Side-chain changes in a minibinder directed at a YozE family protein

The target is a small protein of the YozE family from the Bacillota, and the sequence used here may represent a single domain. Its binding site consists of a helical stretch and the loop that precedes it. The binder is a helical miniprotein of 83 residues.

Target sequence: MSNINFKTWLIEASKDNDKFIKLLKLMETDSNFPEDDGKDSILIYLRVKNAGPEIMAAFEEAWEEYTKSK

Starting binder sequence: SLDLSRMSGRELKEAFAADPGAYSPEEAARAVASAPDSPAFRVARRMIRRKLESSSRPPEDTLRENWPEIRRILREVARFLAQ

Computed backbone of the complex, before any changes:
Amino acid sequence: MSNINFKTWLIEASKDNDKFIKLLKLMETDSNFPEDDGKDSILIYLRVKNAGPEIMAAFEEAWEEYTKSK
Amino acid sequence: SLDLSRMSGRELKEAFAADPGAYSPEEAARAVASAPDSPAFRVARRMIRRKLESSSRPPEDTLRENWPEIRRILREVARFLAQ
Repeated sequence: MSNINFKTWLIEASKDNDKFIKLLKLMETDSNFPEDDGKDSILIYLRVKNAGPEIMAAFEEAWEEYTKSK
Repeated sequence: SLDLSRMSGRELKEAFAADPGAYSPEEAARAVASAPDSPAFRVARRMIRRKLESSSRPPEDTLRENWPEIRRILREVARFLAQ
């Protein structure tokens, strides 16, 4: 639990709700996703890819929940 | 030429918001490659490197063909650094 990376945590969190599924799909289909570089790197990347407000909001919520679970 | 290691966040925002003719794609890519280690520049370097590695064309041609996306990368880096 305490050493789980964000993607692994997100997979588990997505089993019981759909609010993160678009974000997770993006992470799974894009080999350039900077999953290990921290929050700011992911935010910049999502803006560059023009991910849209739904995915951006989902990421902010998921990251907040992720950091609380650590 | 651009020297990102000597520029403030405000200077970087202005430089990257400038007309595309202010610097070449190759100048921008070299500047990003030598930029300080930060989340923003790590993302920029990863994305530019991926473009170059995925193409069999000469680097200058690859950069020129992808200039609209590279400009978007630079704009978002500048936006992040200016906040």

On the target, the loop contributes Ser31, Asn32, Phe33, Pro34 and Asp37, while the helical stretch presents Ile44, Tyr45 and Val48 among the polar residues Asp40, Ser41, Arg47 and Lys49. The binder faces this surface with its third and fourth helices. All structures and binding effects described here are computed, and experiments would be needed to confirm them. Each design is made from the best one so far, called the incumbent, and compared with it. Mutations always refer to the binder.

The first design carries Ser54Ala, at a position in helix 3 that has no lasting contact with the target. Here the mutation keeps predicted binding about steady, and the starting design remains the incumbent. Alanine makes no lasting contact either, which suggests that the serine hydroxyl contributes little to the interface.

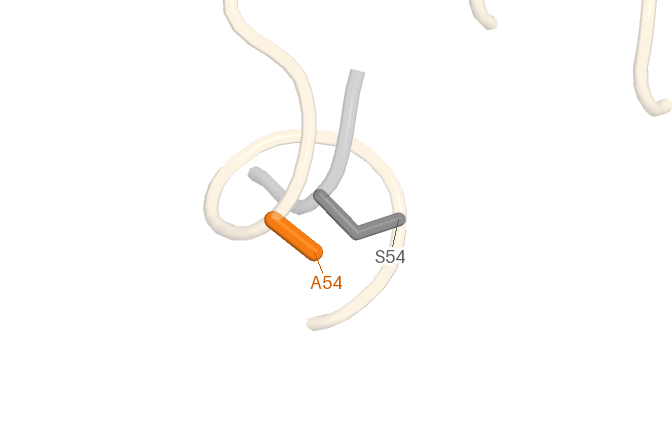
Ser54Ala is shown with the old side chain in gray and the new one in orange; target residues, blue in the close-ups, are too distant to be drawn here. Dashes in these pictures mark polar contacts in a single prediction; a bond that most other predictions lack is treated as absent in the text.

Ala40Ile enlarges a helix 3 residue that only grazes the target's Ile44. Its predicted consequence is that binding worsens. The variant has no reliable bound arrangement, so its contacts cannot be described, but a branched side chain may need more room than the alanine position offers.

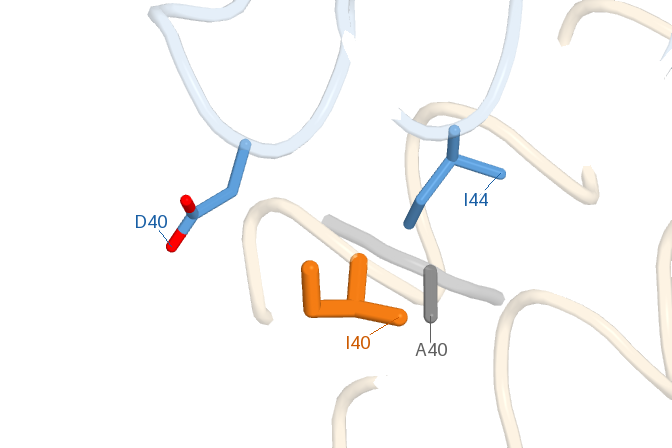
Ala40Ile is shown with the target's Asp40 and Ile44.

Met47Leu/Ile73Ala/Ala82Arg alters Met47 in helix 3, which rests on the target's Tyr45 and Val48, Ile73 in helix 4, which also meets Val48, and Ala82, a loop residue without steady target contact. This combination is expected to weaken the complex, and no dependable structure of it emerges. Shortening residue 73 could remove hydrophobic cover from Val48, although this design alone cannot separate the three effects.

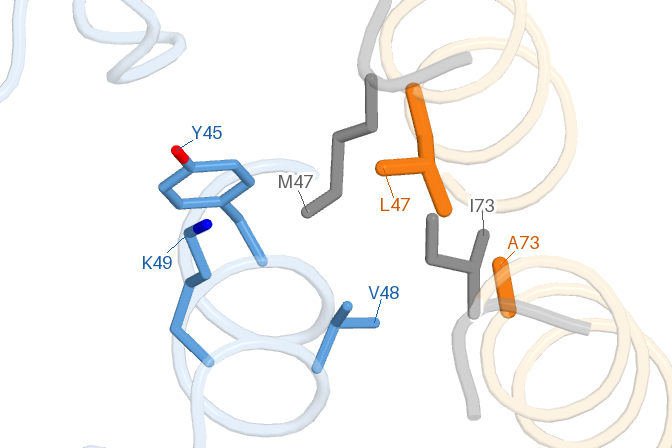
Met47Leu and Ile73Ala are shown with the target's Tyr45, Val48 and Lys49.

Met47Gln changes only the methionine that lies against the target's Tyr45 and Val48. Against the target, this variant is predicted to perform worse than the incumbent, and its placement is uncertain. Glutamine has a similar length but ends in a polar amide, which is probably costly to bury against an aromatic ring and a valine.

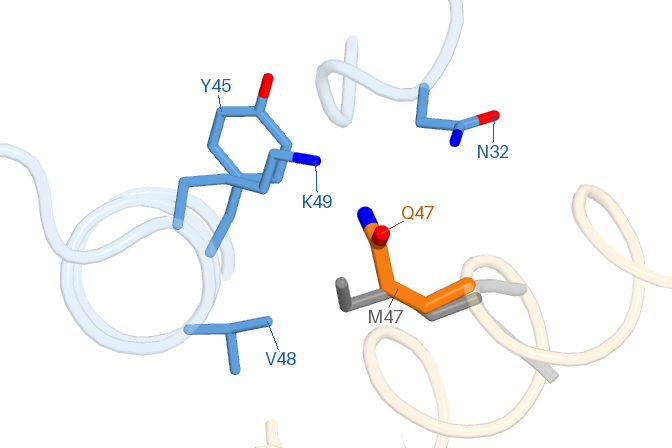
Met47Gln is shown with the target's Asn32, Tyr45, Val48 and Lys49.

Glu69Asp shortens an acidic side chain in helix 4 that lightly touches the target's Lys49. The mutation appears detrimental to computed binding and leaves the bound geometry unresolved. A shorter reach might reduce attraction to the lysine, but so marginal a contact does not readily explain the loss.

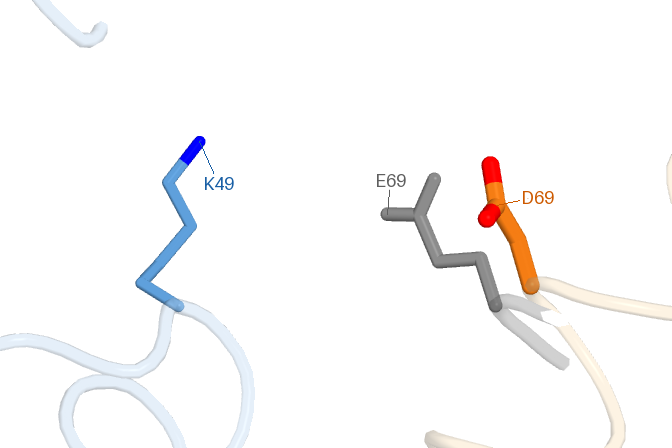
Glu69Asp is shown beside the target's Lys49.

Arg42Glu/Arg50Tyr/Glu76Met spans both contacting helices. In helix 3, Arg42 brushes the target's Ser41 and Arg50 lies against its Asn32, while in helix 4, Glu76 rests on its Arg47 and Val48. Together the changes decrease the binder's predicted affinity, and no trustworthy placement results. Losing two arginines and adding a carboxylate to helix 3 may be unfavorable near the target's Asp37 and Asp40, though no single mutation can be blamed from this comparison.

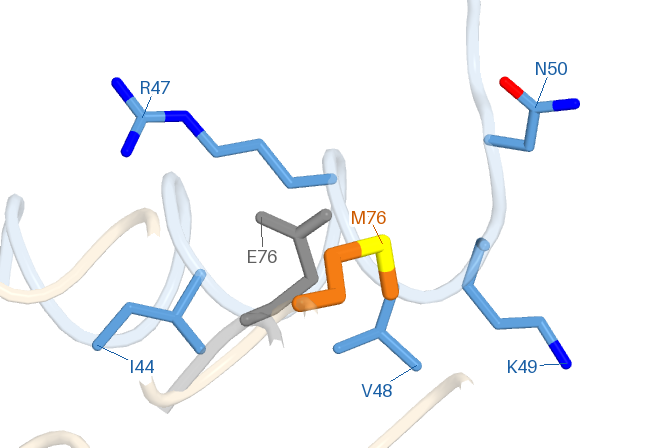
Glu76Met, overlaid on the earlier design's pose, is shown with the target's Ile44, Arg47, Val48, Lys49 and Asn50.

Pro39Trp replaces a compact helix 3 residue that sits against the target's Asp40. Here the mutation lowers predicted binding. The new contacts are undetermined, but the large indole plausibly crowds a place where the two proteins approach closely, and the backbone constraint of proline is also lost.

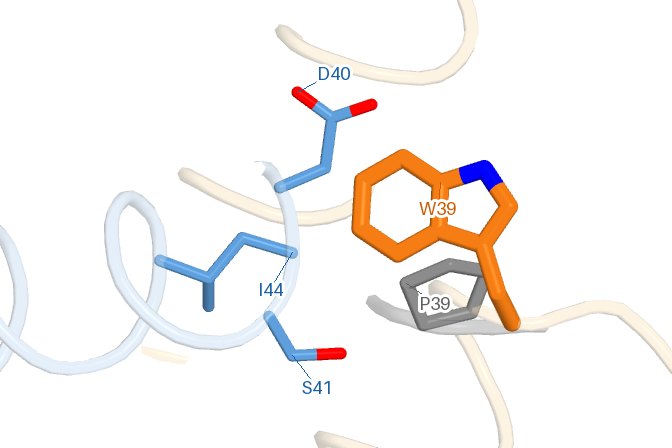
Pro39Trp is shown with the target's Asp40, Ser41 and Ile44.

Glu76Met is next made alone, replacing the glutamate that touches the target's Arg47 and Val48. The computed consequence is that binding worsens, with no well-defined complex. This mutation may therefore have contributed to the earlier triple's result. Methionine gives up any attraction to the arginine, and its long, flexible chain may not fit well enough to compensate.

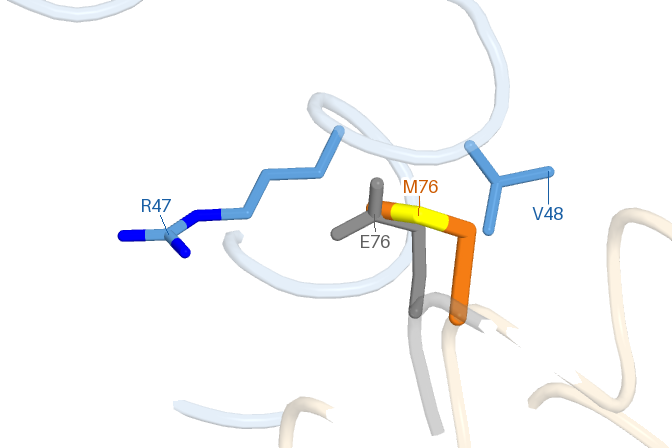
Glu76Met is shown with the target's Arg47 and Val48.

Ala40Val/Arg42Leu/Arg72Lys changes two helix 3 residues in light contact with the target's Ile44 and Ser41, respectively, and a helix 4 arginine that hydrogen bonds to the backbone of its Val48. The set is expected to weaken the complex, whose arrangement becomes uncertain. Crowding at position 40 would agree with the isoleucine result, but lysine could also fail to preserve the hydrogen bond.

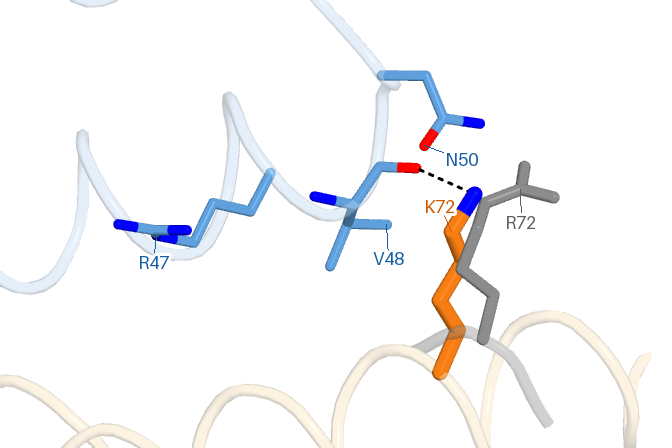
Arg72Lys is shown with the target's Arg47, Val48 and Asn50.

Met47Leu, now by itself, exchanges the methionine on the target's Tyr45 and Val48 for a branched hydrophobic residue. Against the target, this variant is predicted to perform better than the incumbent, and it takes its place. Leucine keeps both partners, while the binder's Glu76 loses contact with the target's Arg47. Being less flexible than methionine, leucine may cover the same nonpolar surface at a smaller cost in conformational freedom. The earlier loss with Met47Leu/Ile73Ala/Ala82Arg thus probably arose from one or both accompanying mutations.

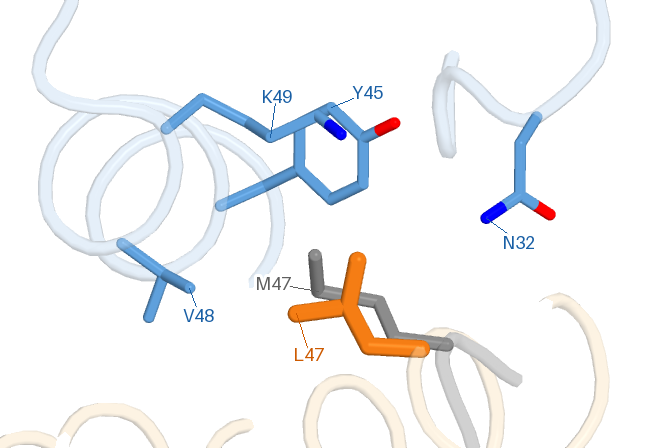
Met47Leu is shown with the target's Asn32, Tyr45, Val48 and Lys49.

On the Leu47 background, Glu76Asp shortens the helix 4 residue that still leans on the target's Val48. The mutation appears highly detrimental to predicted binding, and the binder cannot be placed reliably. Because the charge is preserved, the likelier causes are reduced nonpolar contact with the valine and aspartate's poorer tendency to form helices.

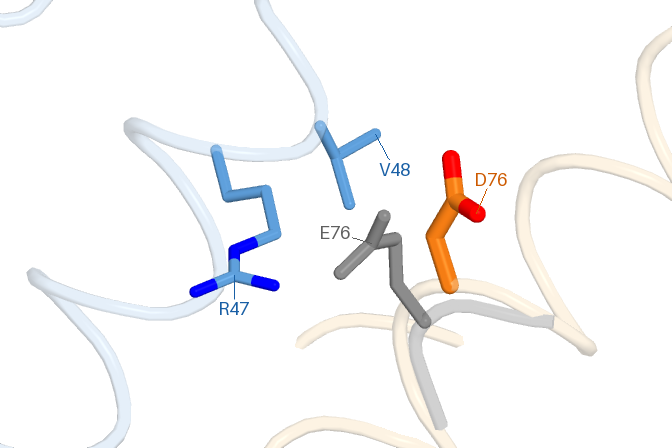
Glu76Asp is shown with the target's Arg47 and Val48.

Arg72Asn/Glu76Pro/Phe80Leu changes successive turns of helix 4. Arg72 bonds to the backbone of the target's Val48, Glu76 touches that same residue, and Phe80 covers the target's Asp40 and Ile44. These changes greatly decrease the binder's computed affinity and leave no credible bound structure. Proline within a helix is a natural suspect, since it cannot donate a backbone hydrogen bond, but the other two mutations also shrink contacting side chains.

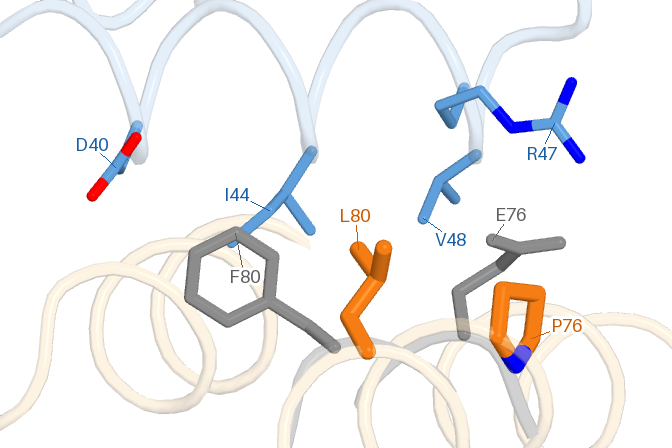
Phe80Leu and Glu76Pro, overlaid on the earlier design's pose, are shown with the target's Asp40, Ile44, Arg47 and Val48.

Ala40Trp returns to the helix 3 alanine that just reaches the target's Ile44. Here the mutation sharply lowers predicted binding, and the contacts cannot be assigned. Isoleucine, valine in combination, and now tryptophan have all accompanied losses at this position. The alanine's light contact therefore seems to reflect a tight space with little room to fill.

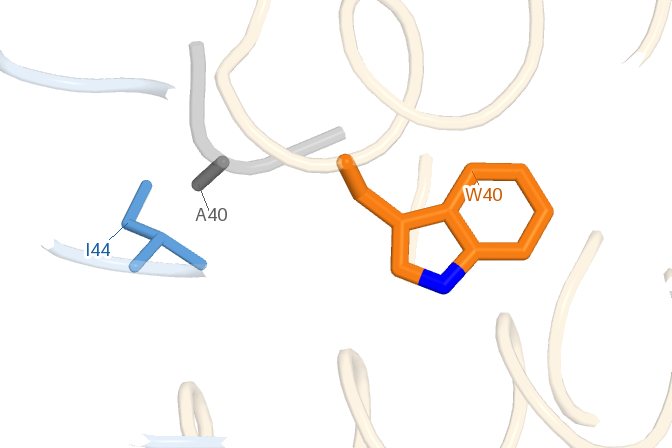
Ala40Trp is shown beside the target's Ile44.

Phe80Tyr adds a hydroxyl to the helix 4 ring lying over the target's Asp40 and Ile44. Its predicted consequence is that binding improves, and Tyr80 joins Leu47 in the incumbent. Tyrosine retains both contacts and forms a hydrogen bond to Asp40, while the binder's Arg79 comes to rest against the target's Arg47. A ring with a polar tip seems well suited to this boundary between hydrophobic and acidic surface.

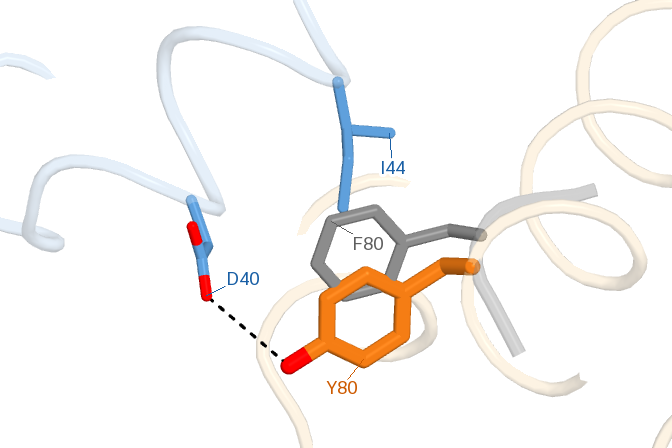
Phe80Tyr is shown with the target's Asp40 and Ile44.

Lys13Ala/Leu47Met/Tyr80Phe removes a helix 1 lysine with no steady target contact and restores two starting residues. Before the change, Leu47 meets the target's Tyr45 and Val48, and Tyr80 meets its Ile44 and hydrogen bonds to its Asp40. The combination is expected to weaken the complex greatly, and it yields no dependable arrangement. Undoing two individually favorable mutations is the simplest explanation, although Lys13Ala may contribute.

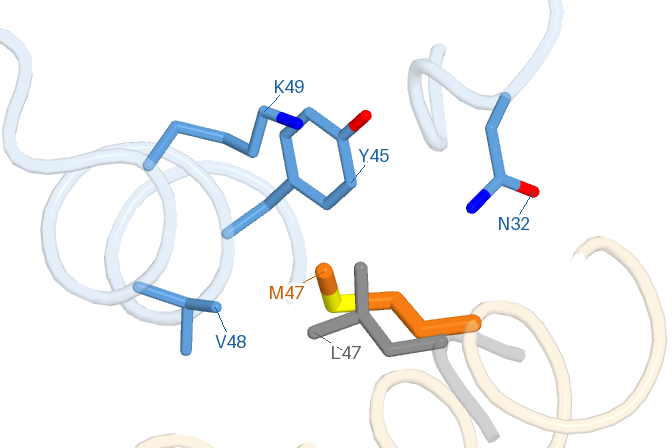
Leu47Met is shown with the target's Asn32, Tyr45, Val48 and Lys49.

Arg42Leu/Ile73Met/Glu76Val again involves both contacting helices. In the incumbent, Arg42 skims the target's Asp37 and Ser41, Ile73 rests on its Val48, and Glu76 once more touches both its Arg47 and Val48. Together the changes increase the binder's predicted affinity, and all three are carried forward. Leu42 only grazes Ser41, while Met73 and Val76 keep their predecessors' partners. Elsewhere, the binder's Arg46 loses a hydrogen bond to the backbone of the target's Phe33, and its Arg79 parts from the target's Arg47, removing both a contact and a close pairing of positive charges.

Relief of that repulsion and a better nonpolar fit around Val48 are possible reasons, but none of the mutations is isolated. Position 76 evidently need not be acidic in this context, and compact valine may fit where methionine and aspartate did not.

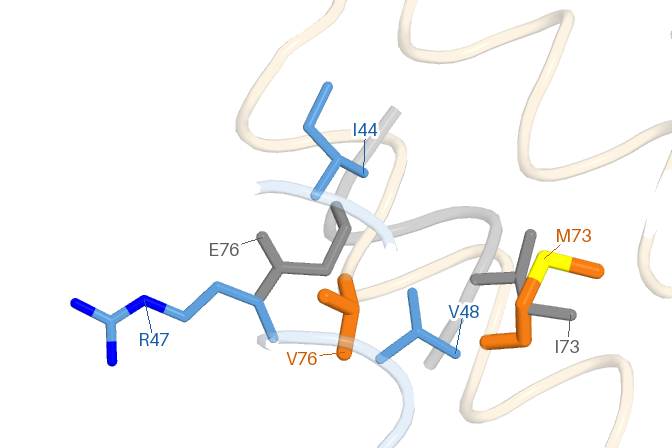
Glu76Val and Ile73Met are shown with the target's Ile44, Arg47 and Val48.

Val43Ile adds one carbon to a helix 3 residue nestled among the target's Ser41, Ile44 and Tyr45. The mutation appears strongly detrimental to computed binding, with no reliable placement on the target. Since the chemistry hardly changes, the likely cause is steric: valine may already fill this central space, so that extra bulk pushes the helices apart.

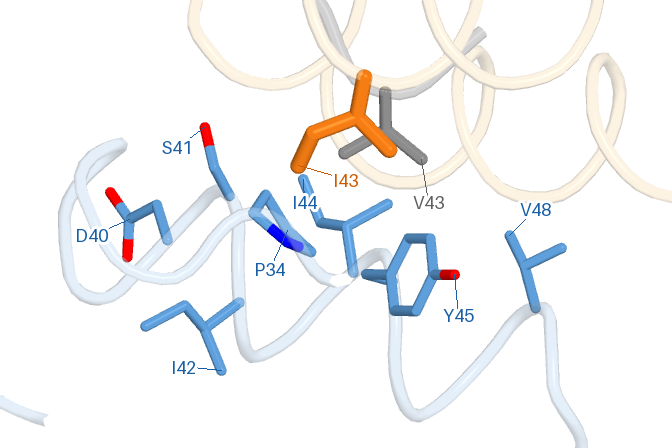
Val43Ile, overlaid on the earlier design's pose, is shown with the target's Pro34, Asp40, Ser41, Ile42, Ile44, Tyr45 and Val48.

Ala15Val enlarges a helix 1 residue that has no persistent contact with the target. This variant is predicted to perform better than the incumbent and replaces it. Valine makes no persistent contact either, so the interface does not explain the gain. An effect on the binder's own packing is conceivable but unproven.

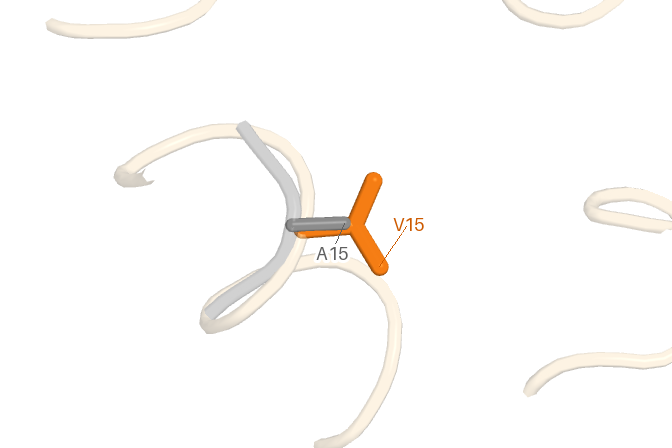
Ala15Val is shown with no target residue near enough to be drawn.

Leu42Trp/Met73Val/Tyr80Ile alters the leucine that brushes the target's Ser41, the methionine on its Val48, and the tyrosine, which in this incumbent rests on its Ile44 without the earlier bond to Asp40. Here the mutations greatly lower predicted binding, and the bound geometry is unresolved. Loss of the aromatic ring at 80, shorter reach at 73 and added bulk at 42 could each play a part.

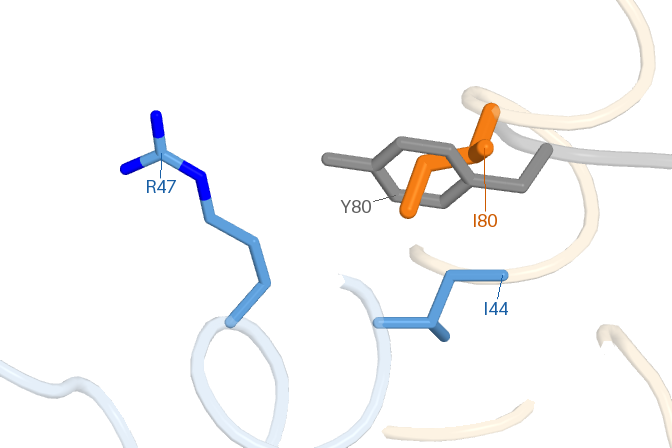
Tyr80Ile, overlaid on the earlier design's pose, is shown with the target's Ile44 and Arg47.

The best design overall is therefore Ala15Val/Arg42Leu/Met47Leu/Ile73Met/Glu76Val/Phe80Tyr. It is predicted to bind far better than the starting design, and its interface is modelled with confidence.

Final binder sequence: SLDLSRMSGRELKEVFAADPGAYSPEEAARAVASAPDSPAFLVARRLIRRKLESSSRPPEDTLRENWPEIRRMLRVVARYLAQ

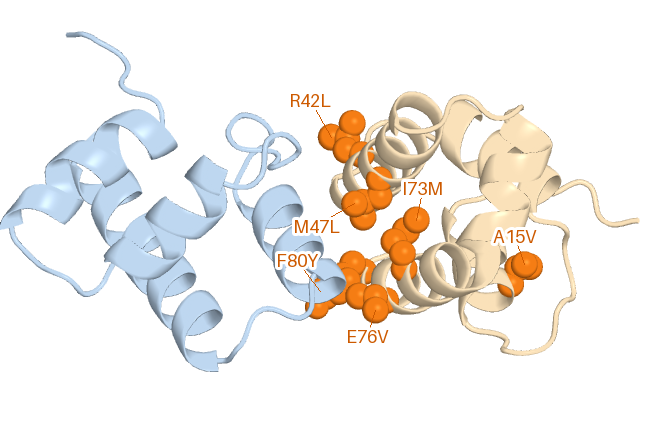
The whole final complex is shown with the target in pale blue, the binder in pale orange, and the side chains that differ from the start as orange spheres.

For this target, the predictions favor closely fitted hydrophobic side chains over Ile44, Tyr45 and Val48. In the binder's helix 3, that means proline at 39 against the target's Asp40 and Ser41, a small alanine at 40, valine at 43 among its Ser41, Ile44 and Tyr45, and leucine at 47 on its Tyr45 and Val48. In helix 4, they favor tyrosine at 80 over the target's Ile44, with methionine at 73 and valine at 76 around its Val48, although the latter pair is supported only in combination with Leu42.

Long, basic side chains hold the target's loop in the final model. The binder's Arg46 forms a salt bridge with Asp37, bonds to the backbone of Asn32 and lies against Asn32, Pro34 and Tyr45, while its Arg50 bonds to Ser31 and touches Asn32. Neither arginine is mutated alone, so the case for keeping them is mainly structural. The predictions disfavor added bulk at binder positions 39, 40 and 43, a polar amide at 47, aspartate at 69 or 76, and methionine at 76. Less certainly, because the evidence comes from combined mutations, they also disfavor a smaller residue at 73, proline within helix 4 and loss of the aromatic ring at 80.